# Nanobody variants against an Actinomycetes toxin

The target was a toxin from Actinomycetes, possibly a single domain of it: MTEPYAIAWTPTAKRALTRLPEKVATAAGEFIYGPLAENPHRVGKALRFELEGLHSARRGDYRVIYRLSDVVTVTAIEHRADVYR

The starting nanobody, numbered sequentially rather than by an antibody scheme: QVQLVESGGGLVQPGGSLRLSCAASGFFFRQYDMNWVRQPPGKGLEWVSAISSVEGDTYYADSVEGRFTIIRDNDKKMVYLQMTSLKTEDTAVYYCARVRFAFLPKYIDRIKPEGQGTQVTVSS

Folding the sequences together gives this model.
Amino acid sequence: MTEPYAIAWTPTAKRALTRLPEKVATAAGEFIYGPLAENPHRVGKALRFELEGLHSARRGDYRVIYRLSDVVTVTAIEHRADVYR
Amino acid sequence: QVQLVESGGGLVQPGGSLRLSCAASGFFFRQYDMNWVRQPPGKGLEWVSAISSVEGDTYYADSVEGRFTIIRDNDKKMVYLQMTSLKTEDTAVYYCARVRFAFLPKYIDRIKPEGQGTQVTVSS
């Protein structure tokens, strides 16, 4: 098992996570610190053009926007609906 | 095997200072925000402070802000709590604990100690 990437959070991403329903925030955390941290190149897609340098990974009702360097920096979390509230 | 070993506690007079240490092993330290929690005599766990894993943001309970400083060393896998201006109400067993999101208060309420803790007693 390779060492997973460390995860950094922008202030915007922290605020996004605090606004999510608890169950969605928990699921996002499990994804981010699990599969995403283990293999950020595979579980997400590099974005292009105006968003070059960013990646997007989708899981159900949310997607995680991140920058990939020696760490994974989560810059946004987008939640499609408030179905979990 | 996850281990968190707290040390540095002791007996101190009000107004005194102490520095607590926590040695971590058995997990990917940089993947967790780290916390200090405490258990006063005859009471439940009370969250004290947290520090984020990468960005180094710090968080404090209102009762300790301005008096305590949390520090982490990712290379040595250590967490410290520098305590100053100690009060009798700071008397407790102090534990370090790991969590995914120190900035989410609801997750802090579910923190469970994994080590033996270190006793801090503030008394005249």

All structures and outcomes here were computed by predicting each complex and assessing its interface, and none was measured.

## The target's N-terminal strand and Lys14

The first mutant carried Val54→Trp in the nanobody, and its predicted binding was greatly reduced from that of the starting design, which remained the reference. Val54 had rested against the target's Ala6, Ile7 and Ala8, where a loop runs into a strand. The mutant could not be placed on the toxin with confidence. A compact valine can sit close to such a stretch of backbone, and the much larger indole probably lacked room.

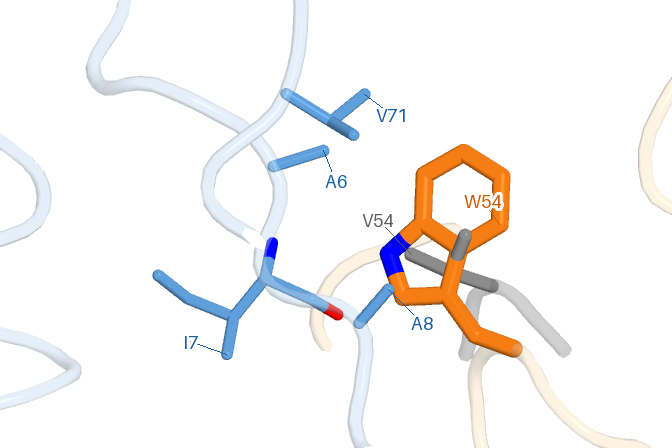
Val54→Trp, with the old side chain in gray, the new one in orange, and target residues Ala6, Ile7, Ala8 and Val71 in blue. Throughout, dashed lines are the polar contacts of just the one model drawn; the text counts only contacts that most of the models share.

Arg30→Leu also reduced predicted binding sharply. The binder's arginine had lain against target Ala6, and with leucine there was no reliable model of the complex. Leucine would ordinarily suit a neighbouring methyl group, so this contact did not explain the loss, although a shorter, branched chain may have fitted poorly.

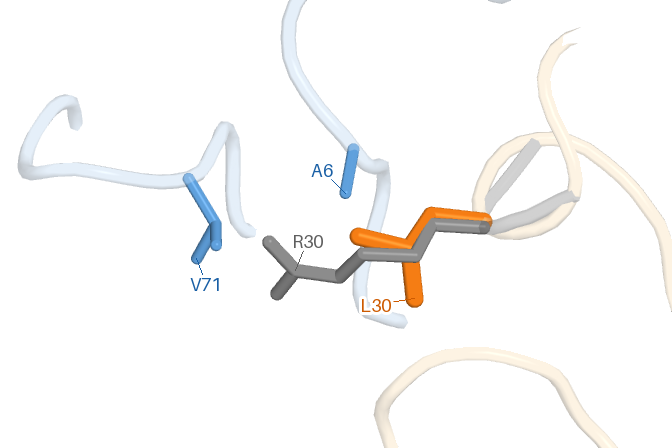
Arg30→Leu near target Ala6 and Val71, with the mutant laid onto the reference pose.

With Asp57→Tyr, predicted binding was reduced. Asp57 had formed a salt bridge with Lys14, on a target helix, and the mutant's binding mode was uncertain. A neutral, bulky phenol cannot balance a lysine's positive charge as a carboxylate does, which was a likely reason for the decline.

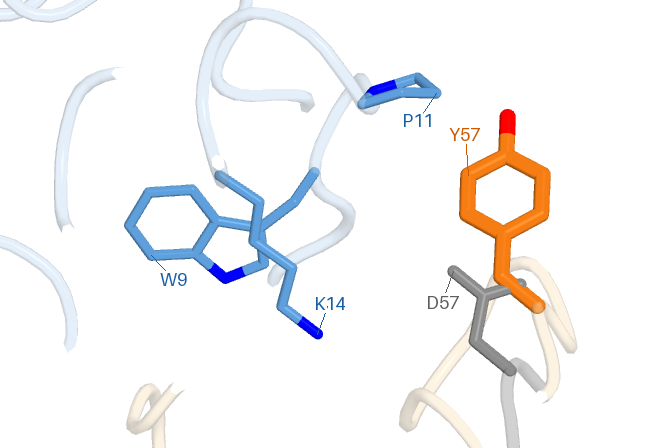
Asp57→Tyr beside target Trp9, Pro11 and Lys14.

## CDR3 and the target's helices

Phe103→Gln, Lys106→Arg and Arg110→Asn were made together in CDR3, the nanobody's third binding loop, and they reduced predicted binding. Phe103 had nestled against target Trp9, Lys14 and Leu17. Lys106 had only grazed target Glu22, while Arg110 had paired with its charge. No dependable pose emerged. Losing either the aromatic packing or the salt bridge could have been costly, but the three effects could not be separated.

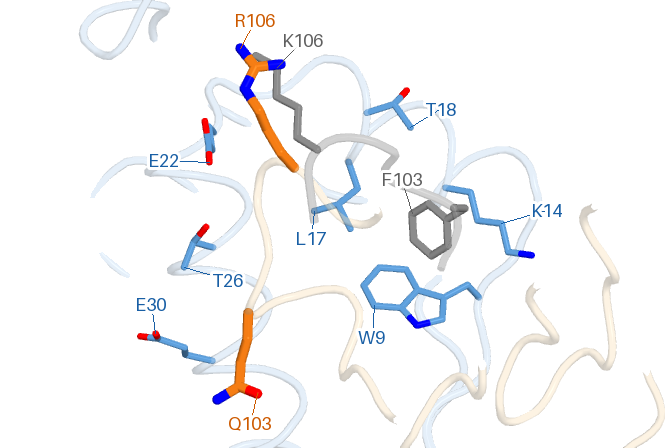
Phe103→Gln and Lys106→Arg overlaid on the reference pose, among target residues including Trp9, Lys14, Leu17 and Glu22.

The Phe101→Pro mutant showed a large reduction in predicted binding. The binder's phenyl ring had touched target Trp9, Leu17, Gly29 and Tyr33, a mostly nonpolar patch, and the mutant's position was left unresolved. Proline offers far less surface, restricts the backbone and lacks an amide hydrogen, so it may have disturbed both the packing and the shape of the loop.

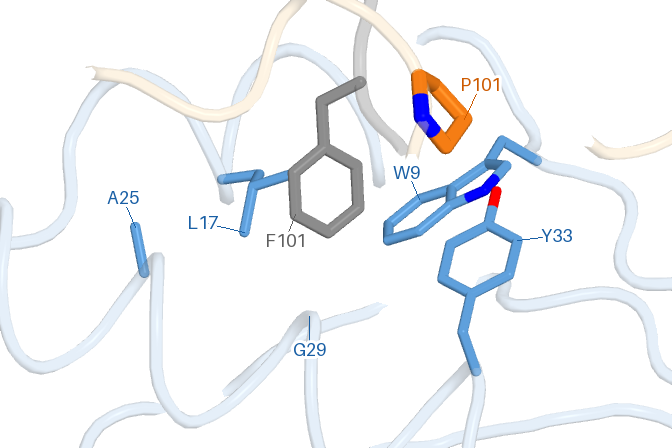
Phe101→Pro with target Trp9, Leu17, Ala25, Gly29 and Tyr33.

Next came Arg100→Glu, for which predicted binding was strongly reduced. Arg100 had leaned on target Tyr33 and hydrogen-bonded to it through the binder's backbone. Glutamate keeps those backbone atoms, yet it gave no trustworthy complex. The side chain was therefore the likelier cause: it was shorter, and it may have brought a negative charge too near the target's Glu30.

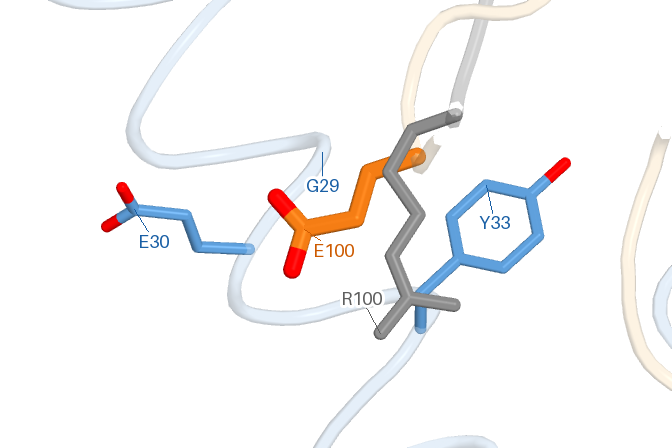
Arg100→Glu next to target Gly29, Glu30 and Tyr33.

Phe103→Trp greatly improved predicted binding. Tryptophan kept the phenylalanine's contacts with target Trp9, Lys14 and Leu17 and added a hydrogen bond to the backbone of that lysine. An indole has a broader face than a phenyl ring, along with an NH donor, so it plausibly filled this site more fully while reaching a polar group at its edge. This mutant became the reference.

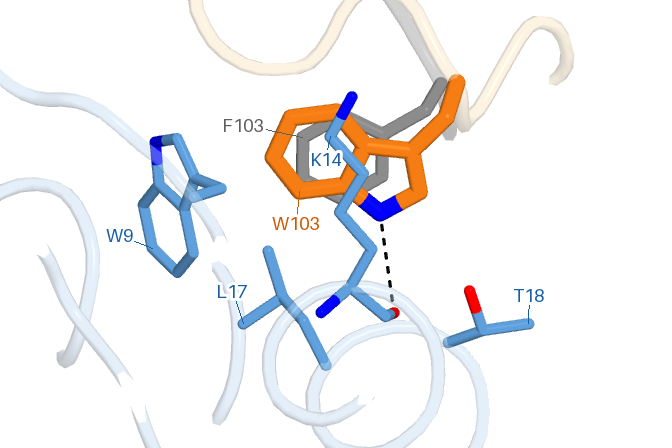
Phe103→Trp among target Trp9, Lys14, Leu17 and Thr18.

## The target's N-terminal loop and the surface around Trp9

After Phe28→Tyr, predicted binding was essentially unchanged. Either ring lay against target Glu3 and Pro4, suggesting that the added hydroxyl mattered little there. Elsewhere, binder Ser53 and Glu55 gained hydrogen bonds to the backbone of target Ile7 and Trp9, respectively, with no evident net benefit. The mutation was not kept.

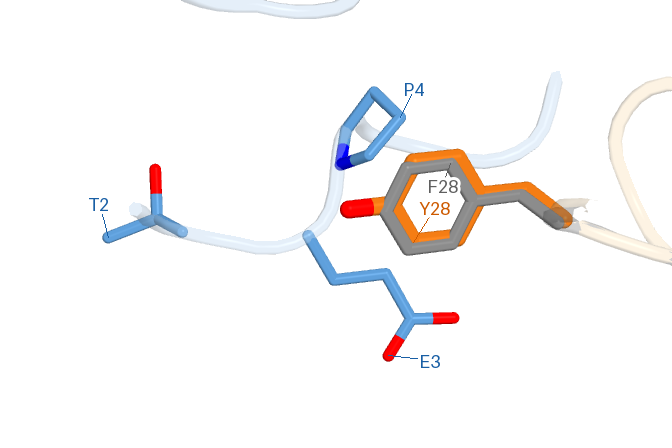
Phe28→Tyr beside target Thr2, Glu3 and Pro4.

Combining Phe28→Tyr with Phe101→Gly and Tyr107→Arg left predicted binding much reduced. In the reference, Phe101 met target Trp9, Leu17 and Gly29, and Tyr107 lay against target Glu22 and hydrogen-bonded to its backbone. The mutant had no well-defined placement. Since Phe28→Tyr alone had been neutral, suspicion fell on the other two mutations, which removed a hydrophobic side chain and exchanged a ring for a flexible cation.

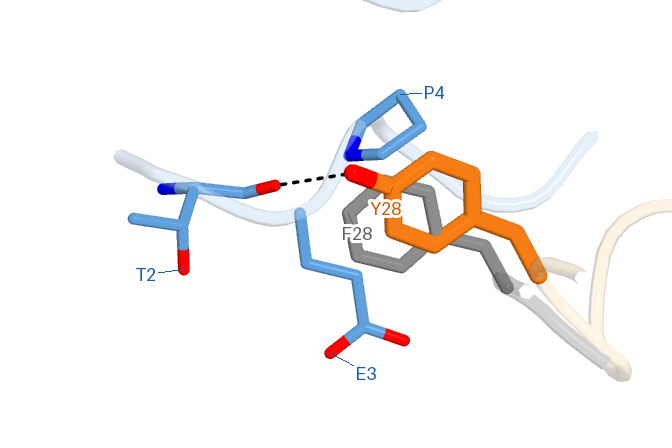
The Phe28→Tyr site of this triple mutant, with target Thr2, Glu3 and Pro4.

Phe101→Leu reduced predicted binding. Leucine still reached target Trp9 and Leu17, and it touched Tyr33 in place of Gly29. Meanwhile binder Glu55 lost its contact with target Lys14, and Trp103 lost its hydrogen bond to that residue's backbone. Staying hydrophobic at position 101 was apparently not enough, and the change in shape seemed to affect the neighbouring contacts too.

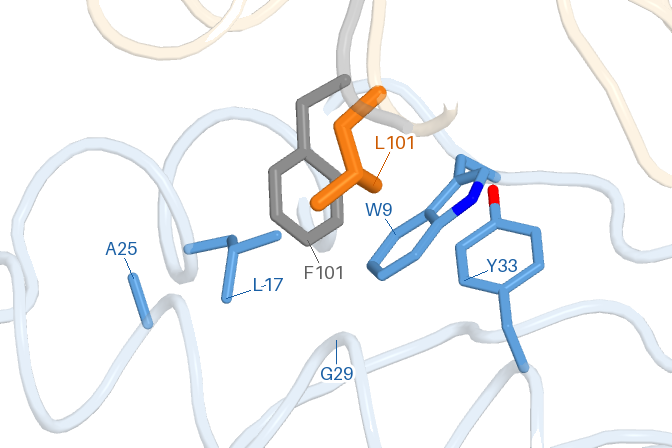
Phe101→Leu facing target Trp9, Leu17, Ala25, Gly29 and Tyr33.

In a mutant bearing Phe28→Tyr, Trp103→Phe and Tyr107→Arg, predicted binding was heavily reduced. The mutations removed the indole beside target Trp9, Lys14 and Leu17 and the phenol at target Glu22, and the resulting model was too uncertain to read. Returning to phenylalanine undid an earlier large gain and probably contributed, while the share due to Arg107 remained unknown.

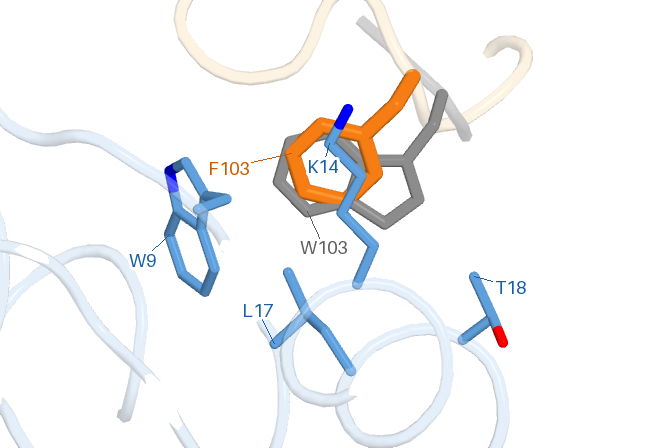
Trp103→Phe with target Trp9, Lys14, Leu17 and Thr18.

Arg100→His, Trp103→Phe and Arg110→Gly together also produced a large reduction in predicted binding. Three sites changed at once: Arg100 against target Tyr33, Trp103 against target Trp9, Lys14 and Leu17, and Arg110 in its salt bridge with target Glu22. No convincing complex was predicted. Each replacement was smaller, and glycine could not pair with a charge, so several losses may have added up.

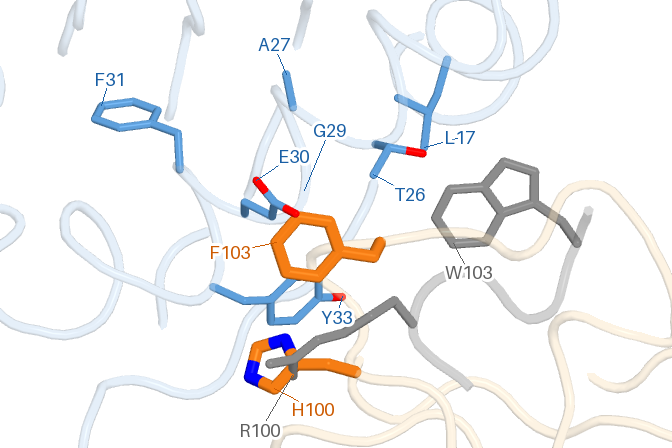
Trp103→Phe and Arg100→His superposed on the reference pose, near target residues including Leu17, Thr26, Glu30 and Tyr33.

Asp57→Tyr was then tried in the Trp103 background, where predicted binding was greatly reduced. Once again the carboxylate that paired with target Lys14 was gone, and the nanobody could not be positioned reliably. The tryptophan nearby did not appear to make this charge pair dispensable.

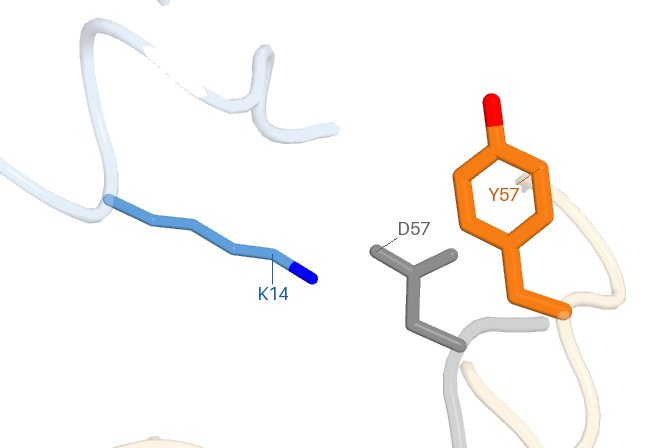
Asp57→Tyr beside target Lys14.

With Phe101→Ile, predicted binding was improved. Isoleucine rested on target Tyr33, whereas phenylalanine had touched Trp9, Leu17 and Gly29. Binder Glu55 gained a hydrogen bond to the backbone of target Trp9, and binder Lys106 gained one to target Thr26. As with leucine, target Lys14 lost its contact with Glu55 and its backbone hydrogen bond with Trp103, so those losses alone could not account for the leucine result. Isoleucine branches closer to the backbone and may have settled the loop more favorably, though the contacts did not establish this. The mutant, carrying Ile101 and Trp103, became the reference.

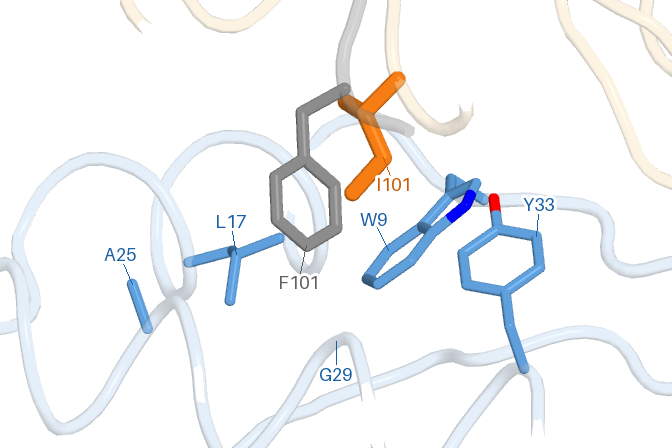
Phe101→Ile facing target Trp9, Leu17, Ala25, Gly29 and Tyr33.

## Across the three binding loops

The combination of Arg30→His, Glu55→Asp and Tyr59→Ser reduced predicted binding severely. Arg30 had touched target Ala6, Glu55 had met target Ala8 and the backbone of Trp9, and Tyr59 had hydrogen-bonded to target Lys14. The mutant yielded no credible pose. All three new side chains were shorter and may have fallen short of their partners, but none was tested alone.

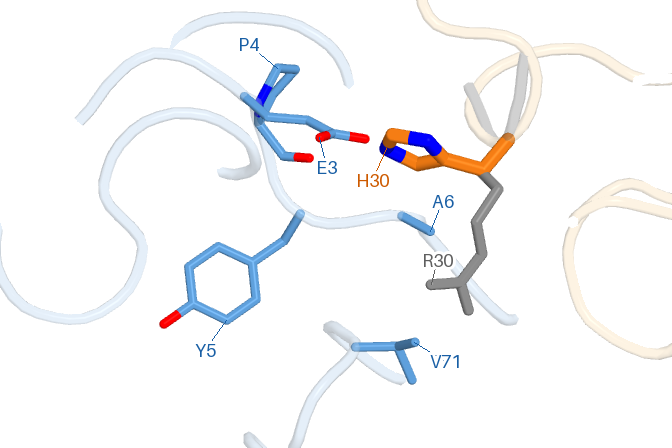
Arg30→His laid onto the reference pose, with target Glu3, Pro4, Tyr5, Ala6 and Val71.

Gly56→Leu left predicted binding about the same. Neither residue made a persistent contact with the toxin, so the added hydrophobic group presumably had nothing on the target to rest against. The reference kept its glycine.

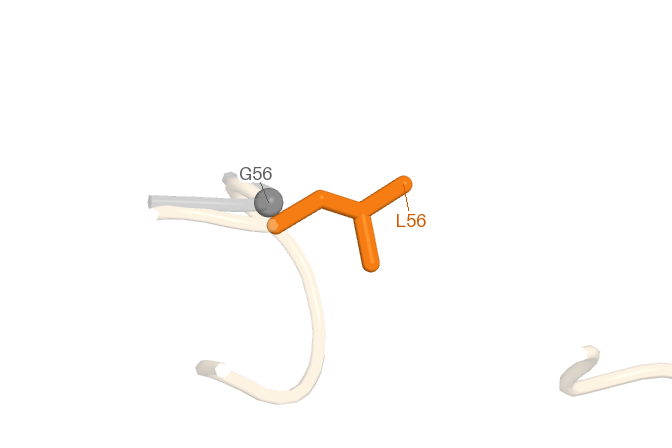
Gly56→Leu, with no target residue close enough to be drawn.

When Phe28→Tyr, Ile101→Met and Trp103→Phe were combined, predicted binding was reduced. Tyr28 stayed against target Glu3 and Pro4, and Phe103 against target Trp9, Lys14 and Leu17. Met101 reached target Trp9 and Gly29 as well as Tyr33. Touching more residues thus did not guarantee a better prediction. The smaller ring at 103 was a plausible cause, given the earlier comparison there, but methionine's own effect was not isolated.

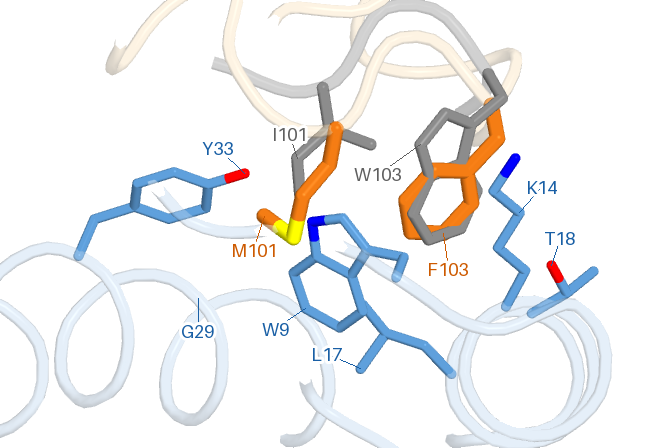
Trp103→Phe and Ile101→Met with target Trp9, Lys14, Leu17, Thr18, Gly29 and Tyr33.

For Arg100→Met, Ile101→Tyr and Trp103→Gln together, predicted binding was greatly reduced. Arg100 and Ile101 had both pressed against target Tyr33, while Trp103 covered target Trp9, Lys14 and Leu17. How the mutant would sit was unclear. Polar glutamine was probably a poor substitute for the indole, although the lost charge at 100 or the bulkier residue at 101 could also have mattered.

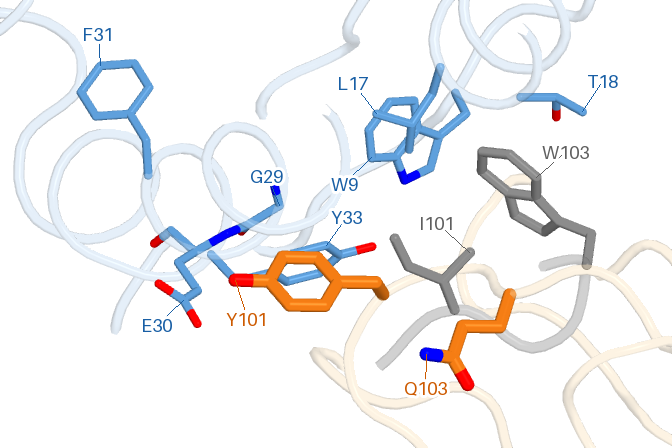
Ile101→Tyr and Trp103→Gln overlaid on the reference pose, near target residues including Trp9, Leu17, Gly29 and Tyr33.

Arg30→Met, Ser52→Thr and Gly56→Leu together improved predicted binding, and all three were kept. Met30 preserved the contact with target Ala6. Thr52 just brushed target Lys14, where serine had made no lasting contact, and Leu56 still had no steady partner on the toxin. Methionine resembles arginine's unbranched stem without the charge, which might suit Ala6 better than branched leucine did. Gly56→Leu alone had been neutral, pointing toward the other two mutations or a joint effect, but no single one could be credited.

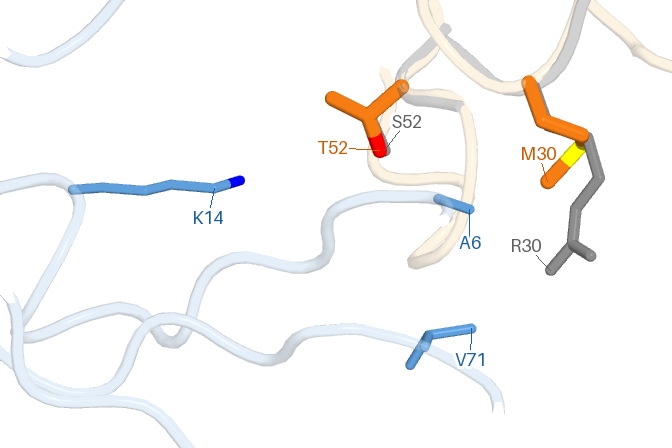
Arg30→Met and Ser52→Thr with target Ala6, Lys14 and Val71.

## The whole interface

The best design carried Arg30→Met, Ser52→Thr, Gly56→Leu, Phe101→Ile and Phe103→Trp. Its predicted binding was greatly improved over the start, and its interface was modelled with confidence.

Its sequence was: QVQLVESGGGLVQPGGSLRLSCAASGFFFMQYDMNWVRQPPGKGLEWVSAITSVELDTYYADSVEGRFTIIRDNDKKMVYLQMTSLKTEDTAVYYCARVRIAWLPKYIDRIKPEGQGTQVTVSS

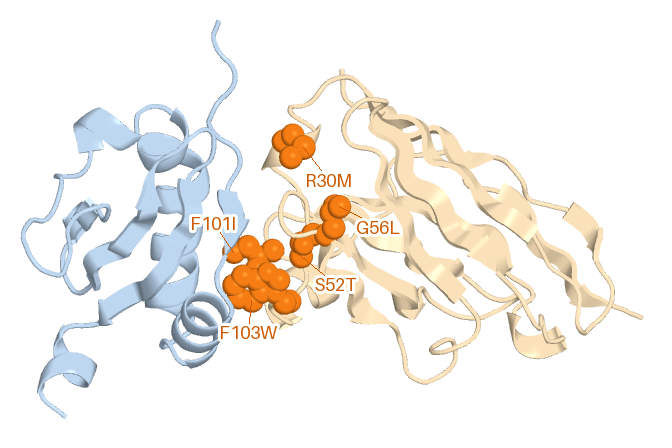
The whole final complex, with the target in pale blue, the binder in pale orange and the side chains that differ from the start as orange spheres.

Against the toxin's helices and Trp9, the predictions favored hydrophobic side chains of particular shapes. The clearest preference was for tryptophan at binder position 103, over target Trp9, Lys14 and Leu17, with binder Leu104 alongside on target Leu17 and Thr18. At 101, isoleucine did better than phenylalanine, and leucine did worse. Binder Ile101 shared target Tyr33 with Arg100, which also supplied a backbone hydrogen bond.

Along the target's N-terminal segment, they favored an aromatic ring at binder position 28 over Glu3 and Pro4, a long flexible chain at 30 against Ala6, and a compact valine at 54 against Ala6 to Ala8. Binder Gln31 and Glu55 hydrogen-bonded to the target backbone at Tyr5 and Trp9.

The favored design also met the target's charges with opposite ones. Target Lys14 took a salt bridge from Asp57 and a hydrogen bond from Tyr59. Target Glu22, initially paired with Arg110, ended up paired with Lys106, which also reached target Thr26.

The predictions argued against tryptophan's bulk at binder position 54, leucine at 30, trading the acid at 57 for tyrosine, charge reversal at 100, proline or leucine at 101, and a smaller side chain at 103. Tyrosine at 28 and leucine at 56 were tolerated but brought no predicted gain by themselves.